The target is a DUF4087 domain-containing protein from Alphaproteobacteria.

Target sequence: MRRIALAVLFAAQACAGAALAETRCGWVVNPTPGNWWLTDSKGEWIMMTQGVDRDPGMDRIPDTAGRNWVETNSGGHGYGCGCMGGAYDAKTKMVTKIASFAWKPLSACRKDKGLKAPE

Starting minibinder: SGPAPPGETPAEHRRRRAREREHAREELLRALPEPELSTEEGLARIRNPDLRESLQMIRAQAIASGRNPEEALRRQIRRMLIALA

The two are predicted to dock like this:
Amino acid sequence: MRRIALAVLFAAQACAGAALAETRCGWVVNPTPGNWWLTDSKGEWIMMTQGVDRDPGMDRIPDTAGRNWVETNSGGHGYGCGCMGGAYDAKTKMVTKIASFAWKPLSACRKDKGLKAPE
Amino acid sequence: SGPAPPGETPAEHRRRRAREREHAREELLRALPEPELSTEEGLARIRNPDLRESLQMIRAQAIASGRNPEEALRRQIRRMLIALA
């Protein structure tokens, strides 16, 4: 019954509650007020939709990506490249919780041939 | 949506929000198949002001960028429907 006392490792299950959030990197798009999504190799992950009262924790996203931002609309709207840790629901393609966020150089997303630049 | 009624309980608030979501969802489902969705007249038929204004902005941004406004609008409606589910 060697490491079969994985029952001893059942105590390690308490550590499972601290499991890291899933991280995805790609284009983070905000083309109009209140509309946000992340596009990675698996498609679009909806973060926020204007007219729908839902917020996954958008305060985690820094207010500016600095020079790593492409403006596509007035009011500073556009897109950047980012990595976001959080809860991603694969069935709905929703981001249900944002745990961490970092803006990246635009080149990080442009080099990725699996990503199409946002419009 | 409109302001909360005075004295609204938490339970009443939840029920009102659920009705608002269902009405919003129903409007979008009706709008999605309409052939005139991408016209000013089509969007004006959307009564929910937050949804209507958002879709008008998406349409305007698509036009200004030389993109197909119908495609942009249908993508946005599908995102809204997912978020309202």

Every structure and binding outcome here comes from computation, and none has been measured.

## Mutant 1: Ser54 and Arg79

The first mutant changes the binder's serine 54 to glutamate and arginine 79 to glutamate. Ser54, in helix 3, hydrogen-bonds to target Asn35 and Gln50. Arg79, in helix 4, lies against target Trp37 and Ile46 and forms a salt bridge with Glu44.

The pair leaves the design about as good a binder in the prediction. However, it docks differently, and neither glutamate makes a lasting contact, so this says little about whether the original interface tolerates them. The starting design remains the parent sequence, which is replaced only when a mutant improves on it.

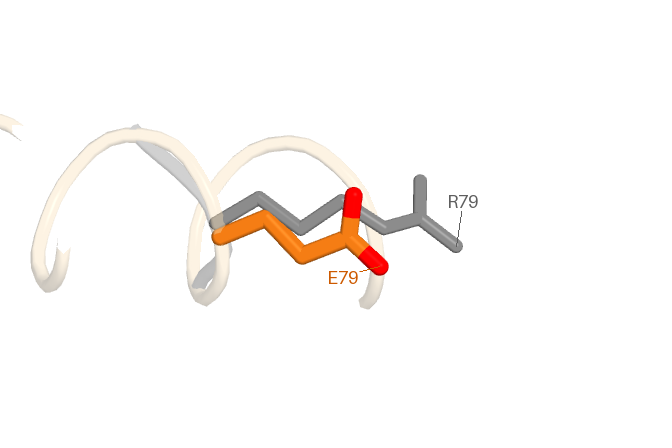
Arginine 79 to glutamate, with the old binder laid onto the new pose; old side chains are gray, new ones orange and target residues, where drawn, blue. These views use one predicted model apiece and draw its polar contacts as dashes; the text follows the consensus of the predictions, so the two can differ.

## Mutant 2: Arg17 and Leu84

Next come arginine 17 to leucine and leucine 84 to glutamate. Arg17, in helix 1, pairs with target Asp53, while Leu84, in helix 4, rests on target Val52.

This form is predicted to grip the target far less tightly. No reliable pose emerges, plausibly because it loses a salt bridge and puts a charge against a nonpolar valine.

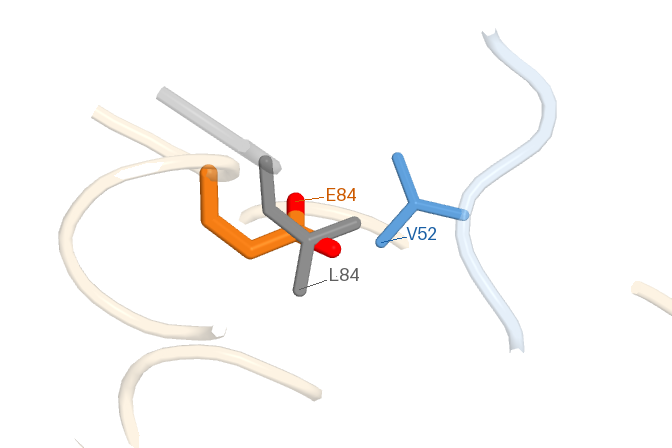
Leucine 84 to glutamate beside target Val52.

## Mutant 3: Glu22, Ser65 and Arg75

The mutations are glutamate 22 to arginine, serine 65 to arginine and arginine 75 to alanine. Glu22 has no regular target partner, Ser65 in helix 3 grazes target Thr72, and Arg75 in helix 4 forms a salt bridge with target Glu119.

As far as predicted binding goes, the trio is beneficial, and it becomes the parent sequence. Arg65 settles against target Thr72, while Arg22 and Ala75 make no lasting contact. The longer reach at 65 may outweigh the lost salt bridge, though no single mutation can take the credit.

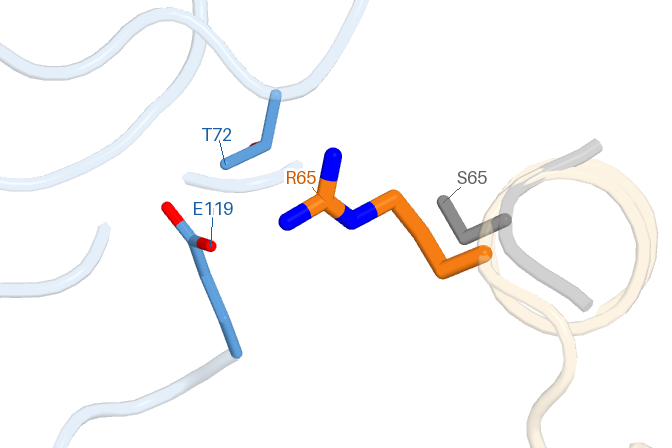
Serine 65 to arginine with target Thr72 and Glu119.

## Mutant 4: Ile58 and Arg79

This mutant changes isoleucine 58 to leucine and arginine 79 to tryptophan. Ile58, in helix 3, touches target Thr32, and Arg79 spans target Trp37, Glu44 and Ile46.

Modelled binding is severely impaired, with no dependable docking. Tryptophan cannot replace the salt bridge and may be too bulky, while leucine's different branching could also matter.

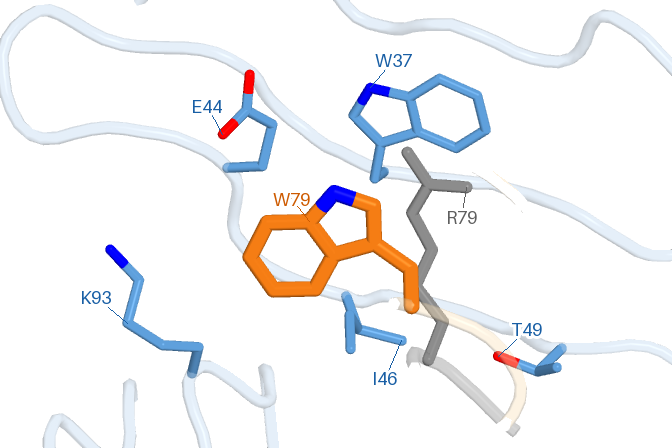
Arginine 79 to tryptophan near target Trp37, Glu44 and Ile46.

## Mutant 5: Ile58, Arg79 and Ala83

Here the changes are isoleucine 58 to serine, arginine 79 to tyrosine and alanine 83 to aspartate. Ile58 and Arg79 have the partners just described. Ala83, in helix 4, nestles against target Val52 and Met94 and makes a backbone hydrogen bond with target Arg54.

The changes leave a much weaker predicted binder with no convincing pose. Burying aspartate among nonpolar side chains is probably costly, and the other mutations may compound the problem.

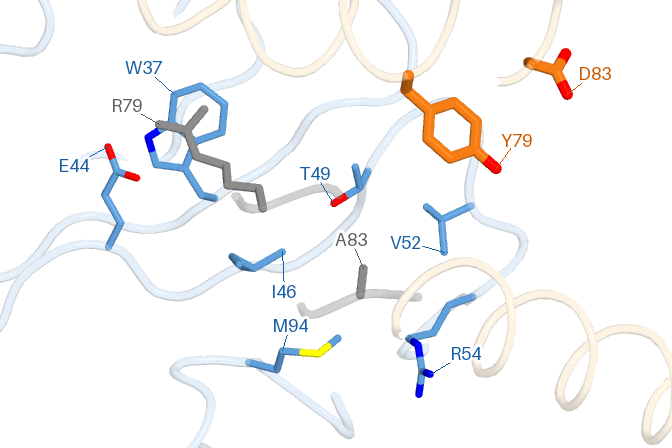
Arginine 79 to tyrosine and alanine 83 to aspartate, overlaid on the parent pose near target Trp37, Glu44, Val52 and Met94.

## Mutant 6: Pro33 and Met80

This one changes the binder's proline 33 to arginine and methionine 80 to glutamine. The proline, in helix 1, has no steady partner on the target, and Met80, in helix 4, leans on target Thr49.

This form is predicted to grip more tightly and becomes the parent sequence. Gln80 keeps the Thr49 contact, touches target Gln50 and hydrogen-bonds to its backbone. Binder Ala83 also reaches Thr49, although Ser54 and Met57 give up some contacts. Glutamine's amide likely suits this polar target loop. Arg33 makes no lasting contact, but removing a proline could steady its helix.

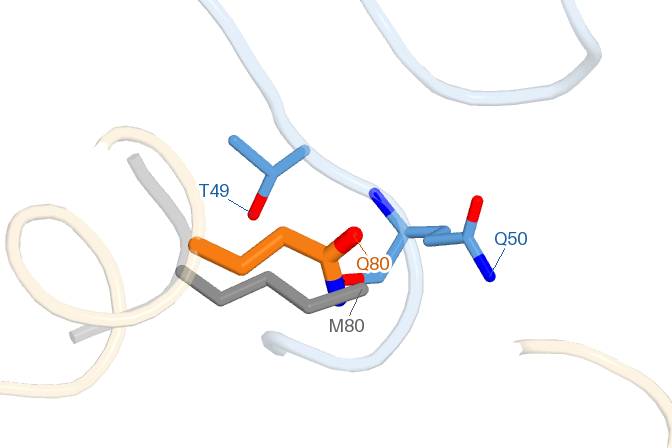
Methionine 80 to glutamine with target Thr49 and Gln50.

## Mutant 7: Arg79 and Ile82

The mutations are arginine 79 to methionine and isoleucine 82 to leucine. Arg79 pairs with target Glu44, and Ile82, a helical turn away, fits against target Ile46, Thr92 and Met94.

For computed binding, the pair is highly detrimental. Met79 touches target Trp37 and Glu44 but cannot form a salt bridge, and Leu82 holds no steady contact. Binder Gln76 and Gln80 lose their hydrogen bonds too. Nonpolar character alone seems a poor substitute for charge and shape.

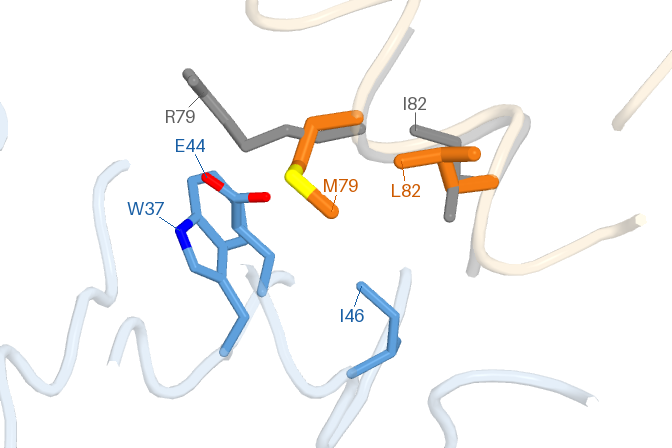
Arginine 79 to methionine and isoleucine 82 to leucine near target Trp37, Glu44 and Ile46, with the old binder overlaid.

## Mutant 8: Gln61, Arg67 and Ile82

This mutant combines glutamine 61 to leucine, arginine 67 to leucine and isoleucine 82 to serine. Gln61 in helix 3 and Arg67 in the following loop hydrogen-bond to the target backbone at Pro31 and Glu119, respectively. Ile82 covers target Ile46 and Met94.

Predicted binding is badly impaired, and the binder's placement becomes uncertain. Leucine side chains cannot hydrogen-bond, and serine is probably too small and polar to replace Ile82.

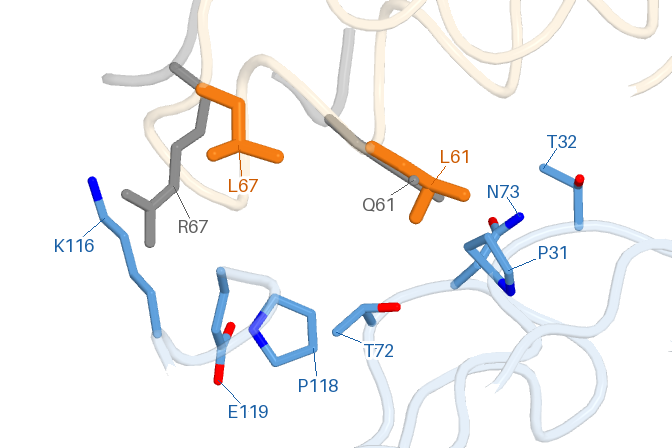
Glutamine 61 to leucine and arginine 67 to leucine, overlaid on the parent pose near target Pro31, Thr72 and Glu119.

## Mutant 9: Arg65 and Ala83

The changes are arginine 65 to serine and alanine 83 to proline. Arg65 now touches target Thr72 and forms a salt bridge with Glu119, while Ala83 sits among target Thr49, Val52 and Met94.

The pair leaves a far weaker binder in the model, without a trustworthy pose. The starting design docks with Ser65, so suspicion falls more on proline, which tends to distort helices.

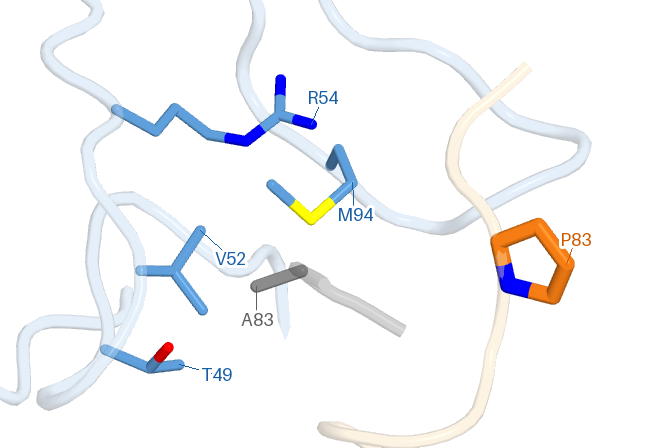
Alanine 83 to proline, overlaid on the parent pose near target Thr49, Val52, Arg54 and Met94.

## Mutant 10: Ser54 and Ile82

Next are serine 54 to alanine and isoleucine 82 to arginine. Ser54 hydrogen-bonds to target Gln50, and Ile82 contacts target Ile46, Thr92 and Met94.

This form is expected to grip less tightly. Ala54 touches target Thr32, Arg82 retains only target Ile46, and binder Gln80 loses its hydrogen bond. Some added packing along helix 3 apparently fails to compensate.

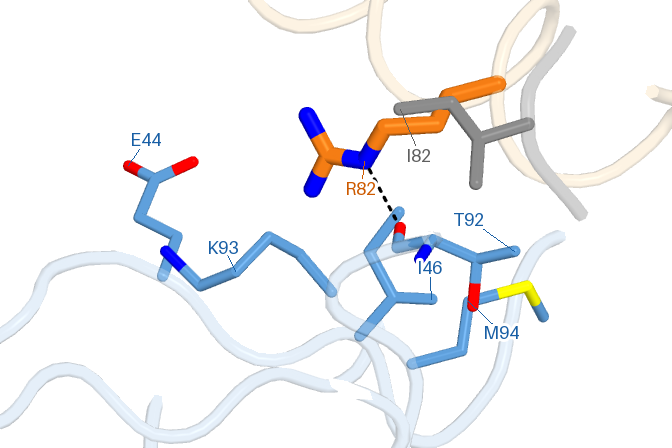
Isoleucine 82 to arginine near target Ile46, Thr92 and Met94.

## Mutant 11: Arg79 and Leu84

Arginine 79 to tryptophan returns, now with leucine 84 to lysine. Arg79 meets target Trp37, Glu44 and Ile46, and Leu84 covers target Val52.

As far as modelled binding goes, the combination is very detrimental. No clear pose forms, perhaps because a salt bridge disappears while a charged residue takes over a nonpolar contact.

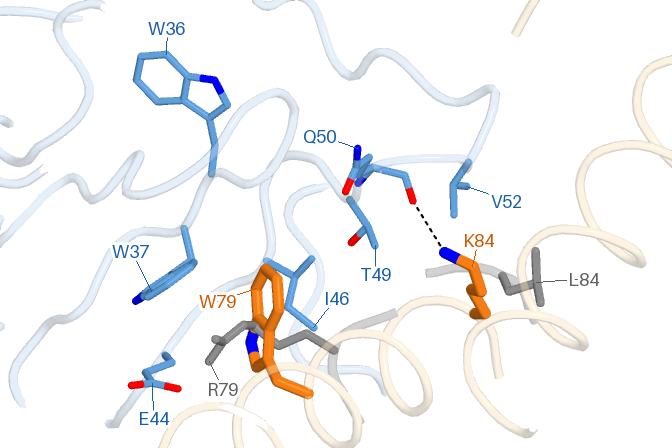
Arginine 79 to tryptophan and leucine 84 to lysine near target Trp37, Glu44, Ile46 and Val52.

## Mutant 12: Arg17 and Gln76

This mutant changes arginine 17 to asparagine and glutamine 76 to serine. In the current parent sequence, Arg17 only brushes target Asp53, while Gln76, in helix 4, hydrogen-bonds to target Asn35.

Computed binding is greatly impaired, and docking is unreliable. Serine may be too short to reach Asn35, though losing the charge at 17 could contribute.

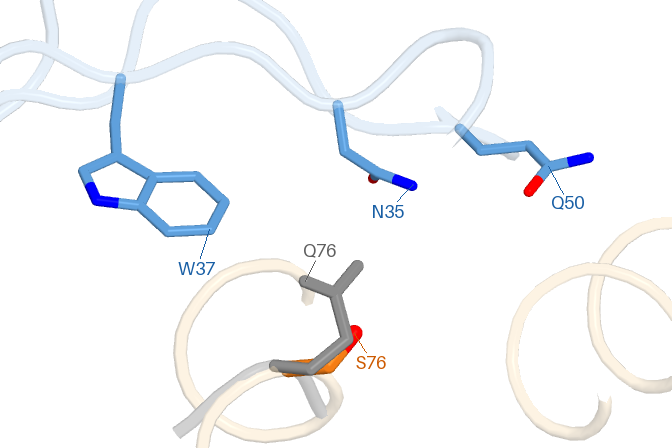
Glutamine 76 to serine with target Asn35, Trp37 and Gln50.

## Mutant 13: Asp50, Arg65 and Ile82

The mutations are aspartate 50 to leucine, arginine 65 to tyrosine and isoleucine 82 to threonine. Asp50, in helix 3, makes a backbone hydrogen bond with target Gln50. Arg65 pairs with target Glu119, and Ile82 lies over target Ile46 and Met94.

Together they leave a much weaker predicted binder that cannot be placed with confidence. The lost charge pair and a smaller, more polar residue at 82 are both plausible causes.

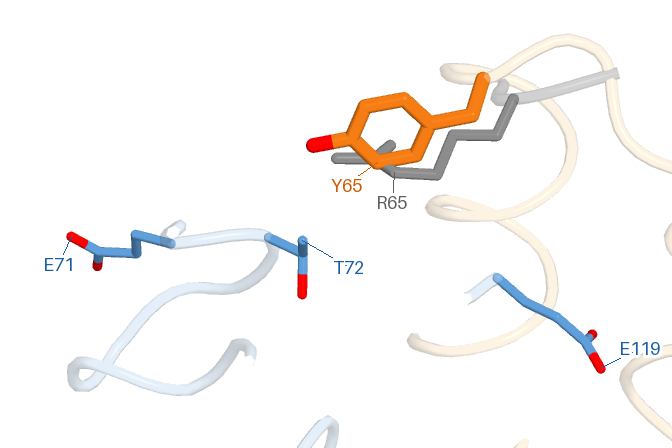
Arginine 65 to tyrosine with target Glu71, Thr72 and Glu119.

## Mutant 14: Gln80 and Ile82

Here glutamine 80 to asparagine joins isoleucine 82 to lysine. Gln80 engages target Thr49 and Gln50, and Ile82 meets target Ile46, Thr92 and Met94.

This form grips far less tightly in the prediction. Of those target partners, Asn80 keeps only Thr49 and Lys82 only Ile46. Asparagine, one carbon shorter, probably cannot reach the Gln50 backbone, and lysine seems a poor match for a largely nonpolar patch.

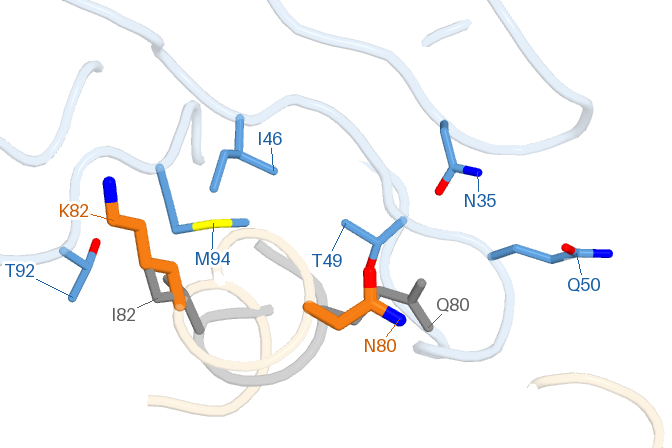
Glutamine 80 to asparagine and isoleucine 82 to lysine near target Ile46, Thr49, Gln50 and Met94.

## Mutant 15: Gly2 and Ile63

The changes are glycine 2 to serine, in the opening loop, and isoleucine 63 to leucine, in helix 3. Neither original residue consistently touches the target.

For predicted binding, the pair is beneficial, and it joins the parent sequence. The contacts do not explain why: neither new residue engages the target, and binder Arg65 loses its contact with target Thr72. Leucine's greater preference for helices is one possibility.

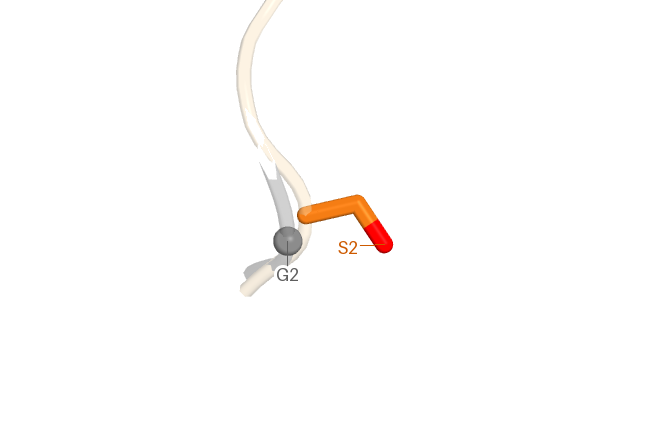
Glycine 2 to serine, with no target residue close enough to draw.

## Mutant 16: Ala11 and Ile46

This mutant changes the binder's alanine 11 to glutamate, in helix 1, and its isoleucine 46 to leucine, in a loop. Neither position has a regular target partner.

Modelled binding is sharply impaired. The new residues make no lasting target contacts and binder Arg65 regains target Thr72, so the interface offers no explanation. An effect on the binder's own fold is possible.

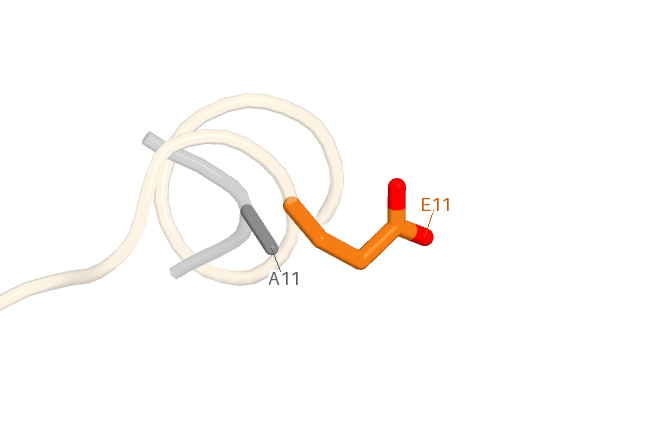
Alanine 11 to glutamate, with no target residue close enough to draw.

## Mutant 17: Ser54 and Ala83

Now serine 54 to aspartate accompanies alanine 83 to proline. Ser54 touches target Thr32 and hydrogen-bonds to Gln50, while Ala83 tucks against target Thr49, Val52 and Met94.

The mutations leave a far weaker predicted binder with no settled pose. Proline may again disturb helix 4, and aspartate cannot normally donate a side-chain hydrogen bond as serine can.

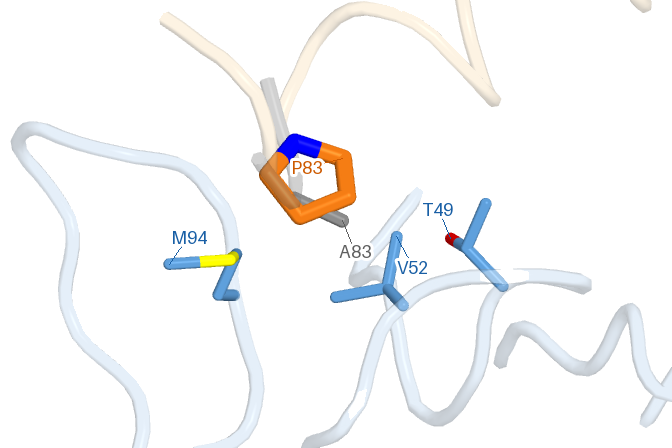
Alanine 83 to proline with target Thr49, Val52 and Met94.

## Mutant 18: Arg17, Gln80 and Leu84

The mutations are arginine 17 to tyrosine, glutamine 80 to threonine and leucine 84 to glutamine. All three original residues hold one target loop: Arg17 at Asp53, Gln80 at Thr49 and Gln50, and Leu84 at Val52.

This form is predicted to grip much less tightly. Thr80 and Gln84 still touch target Thr49 and Val52, respectively, but the Asp53 salt bridge is gone, as are the hydrogen bonds from binder positions 50 and 80 to target Gln50. Packing alone seems insufficient to hold this loop.

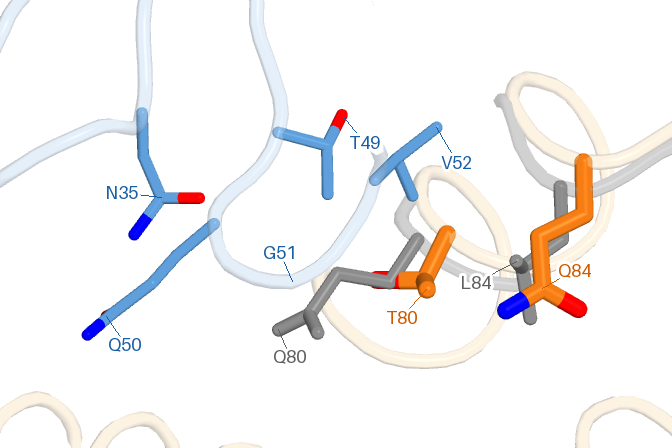
Glutamine 80 to threonine and leucine 84 to glutamine near target Thr49, Gln50 and Val52.

## Mutant 19: Arg65 and Ala83

Arginine 65 to serine and alanine 83 to proline recur, this time in the updated parent sequence. Arg65 forms a salt bridge with target Glu119, and Ala83 fits against target Thr49, Val52 and Met94.

As far as computed binding goes, the pair is again strongly detrimental, yielding no credible pose. Ser2 and Leu63 do not rescue it, and a distorted helix plus a lost salt bridge is the likely explanation.

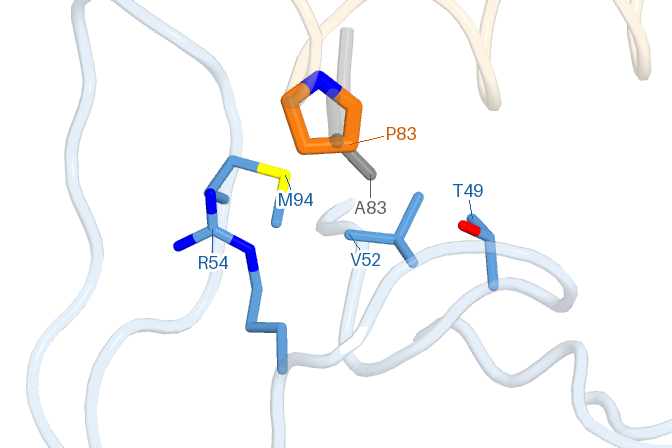
Alanine 83 to proline, laid onto the parent pose beside target Thr49, Val52, Arg54 and Met94.

## What this target wants

The best design is mutant 15, predicted to bind far better than the start and with a confidently modelled interface. It carries glycine 2 to serine, glutamate 22 to arginine, proline 33 to arginine, isoleucine 63 to leucine, serine 65 to arginine, arginine 75 to alanine and methionine 80 to glutamine.

Final sequence: SSPAPPGETPAEHRRRRARERRHAREELLRALREPELSTEEGLARIRNPDLRESLQMIRAQALARGRNPEEALRAQIRRQLIALA

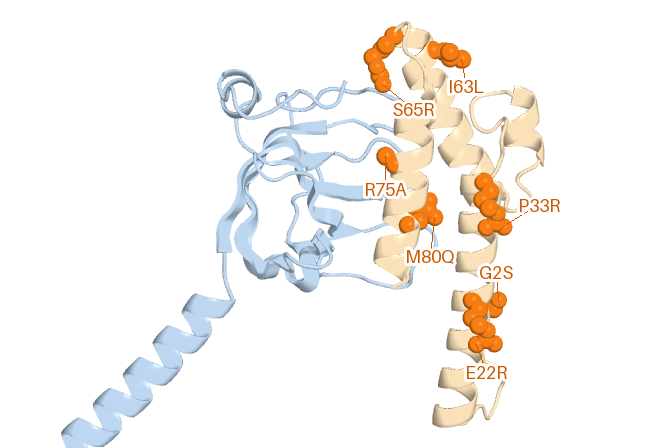
The final complex, with the target pale blue, the binder pale orange and side chains that differ from the start as orange spheres.

The predictions favor an interface built around binder helix 4. Arg79 offers a long side chain to target Trp37 and Ile46 and a positive charge to Glu44. Nonpolar Ile82, small Ala83 and Leu84 cover target Ile46, Met94 and Val52. Glutamines at 76 and 80 have the reach to hydrogen-bond to target Asn35 and the Gln50 backbone.

Helix 3 supports this with hydrogen bonds from Ser54 and Gln61 to target Gln50 and Pro31, and with nonpolar Met57 and Ile58 against target Thr32. Binder arginines at 17 and 65 complement target Asp53 and Glu119.

Because the mutations always come in groups, each preference is an inference, and even positions outside the interface can matter. With that caveat, the predictions favor avoiding aromatic residues or methionine at binder position 79, shorter side chains at 76 and 80, leucine or polar residues at 82, proline or aspartate at 83, and polar or charged residues at 84.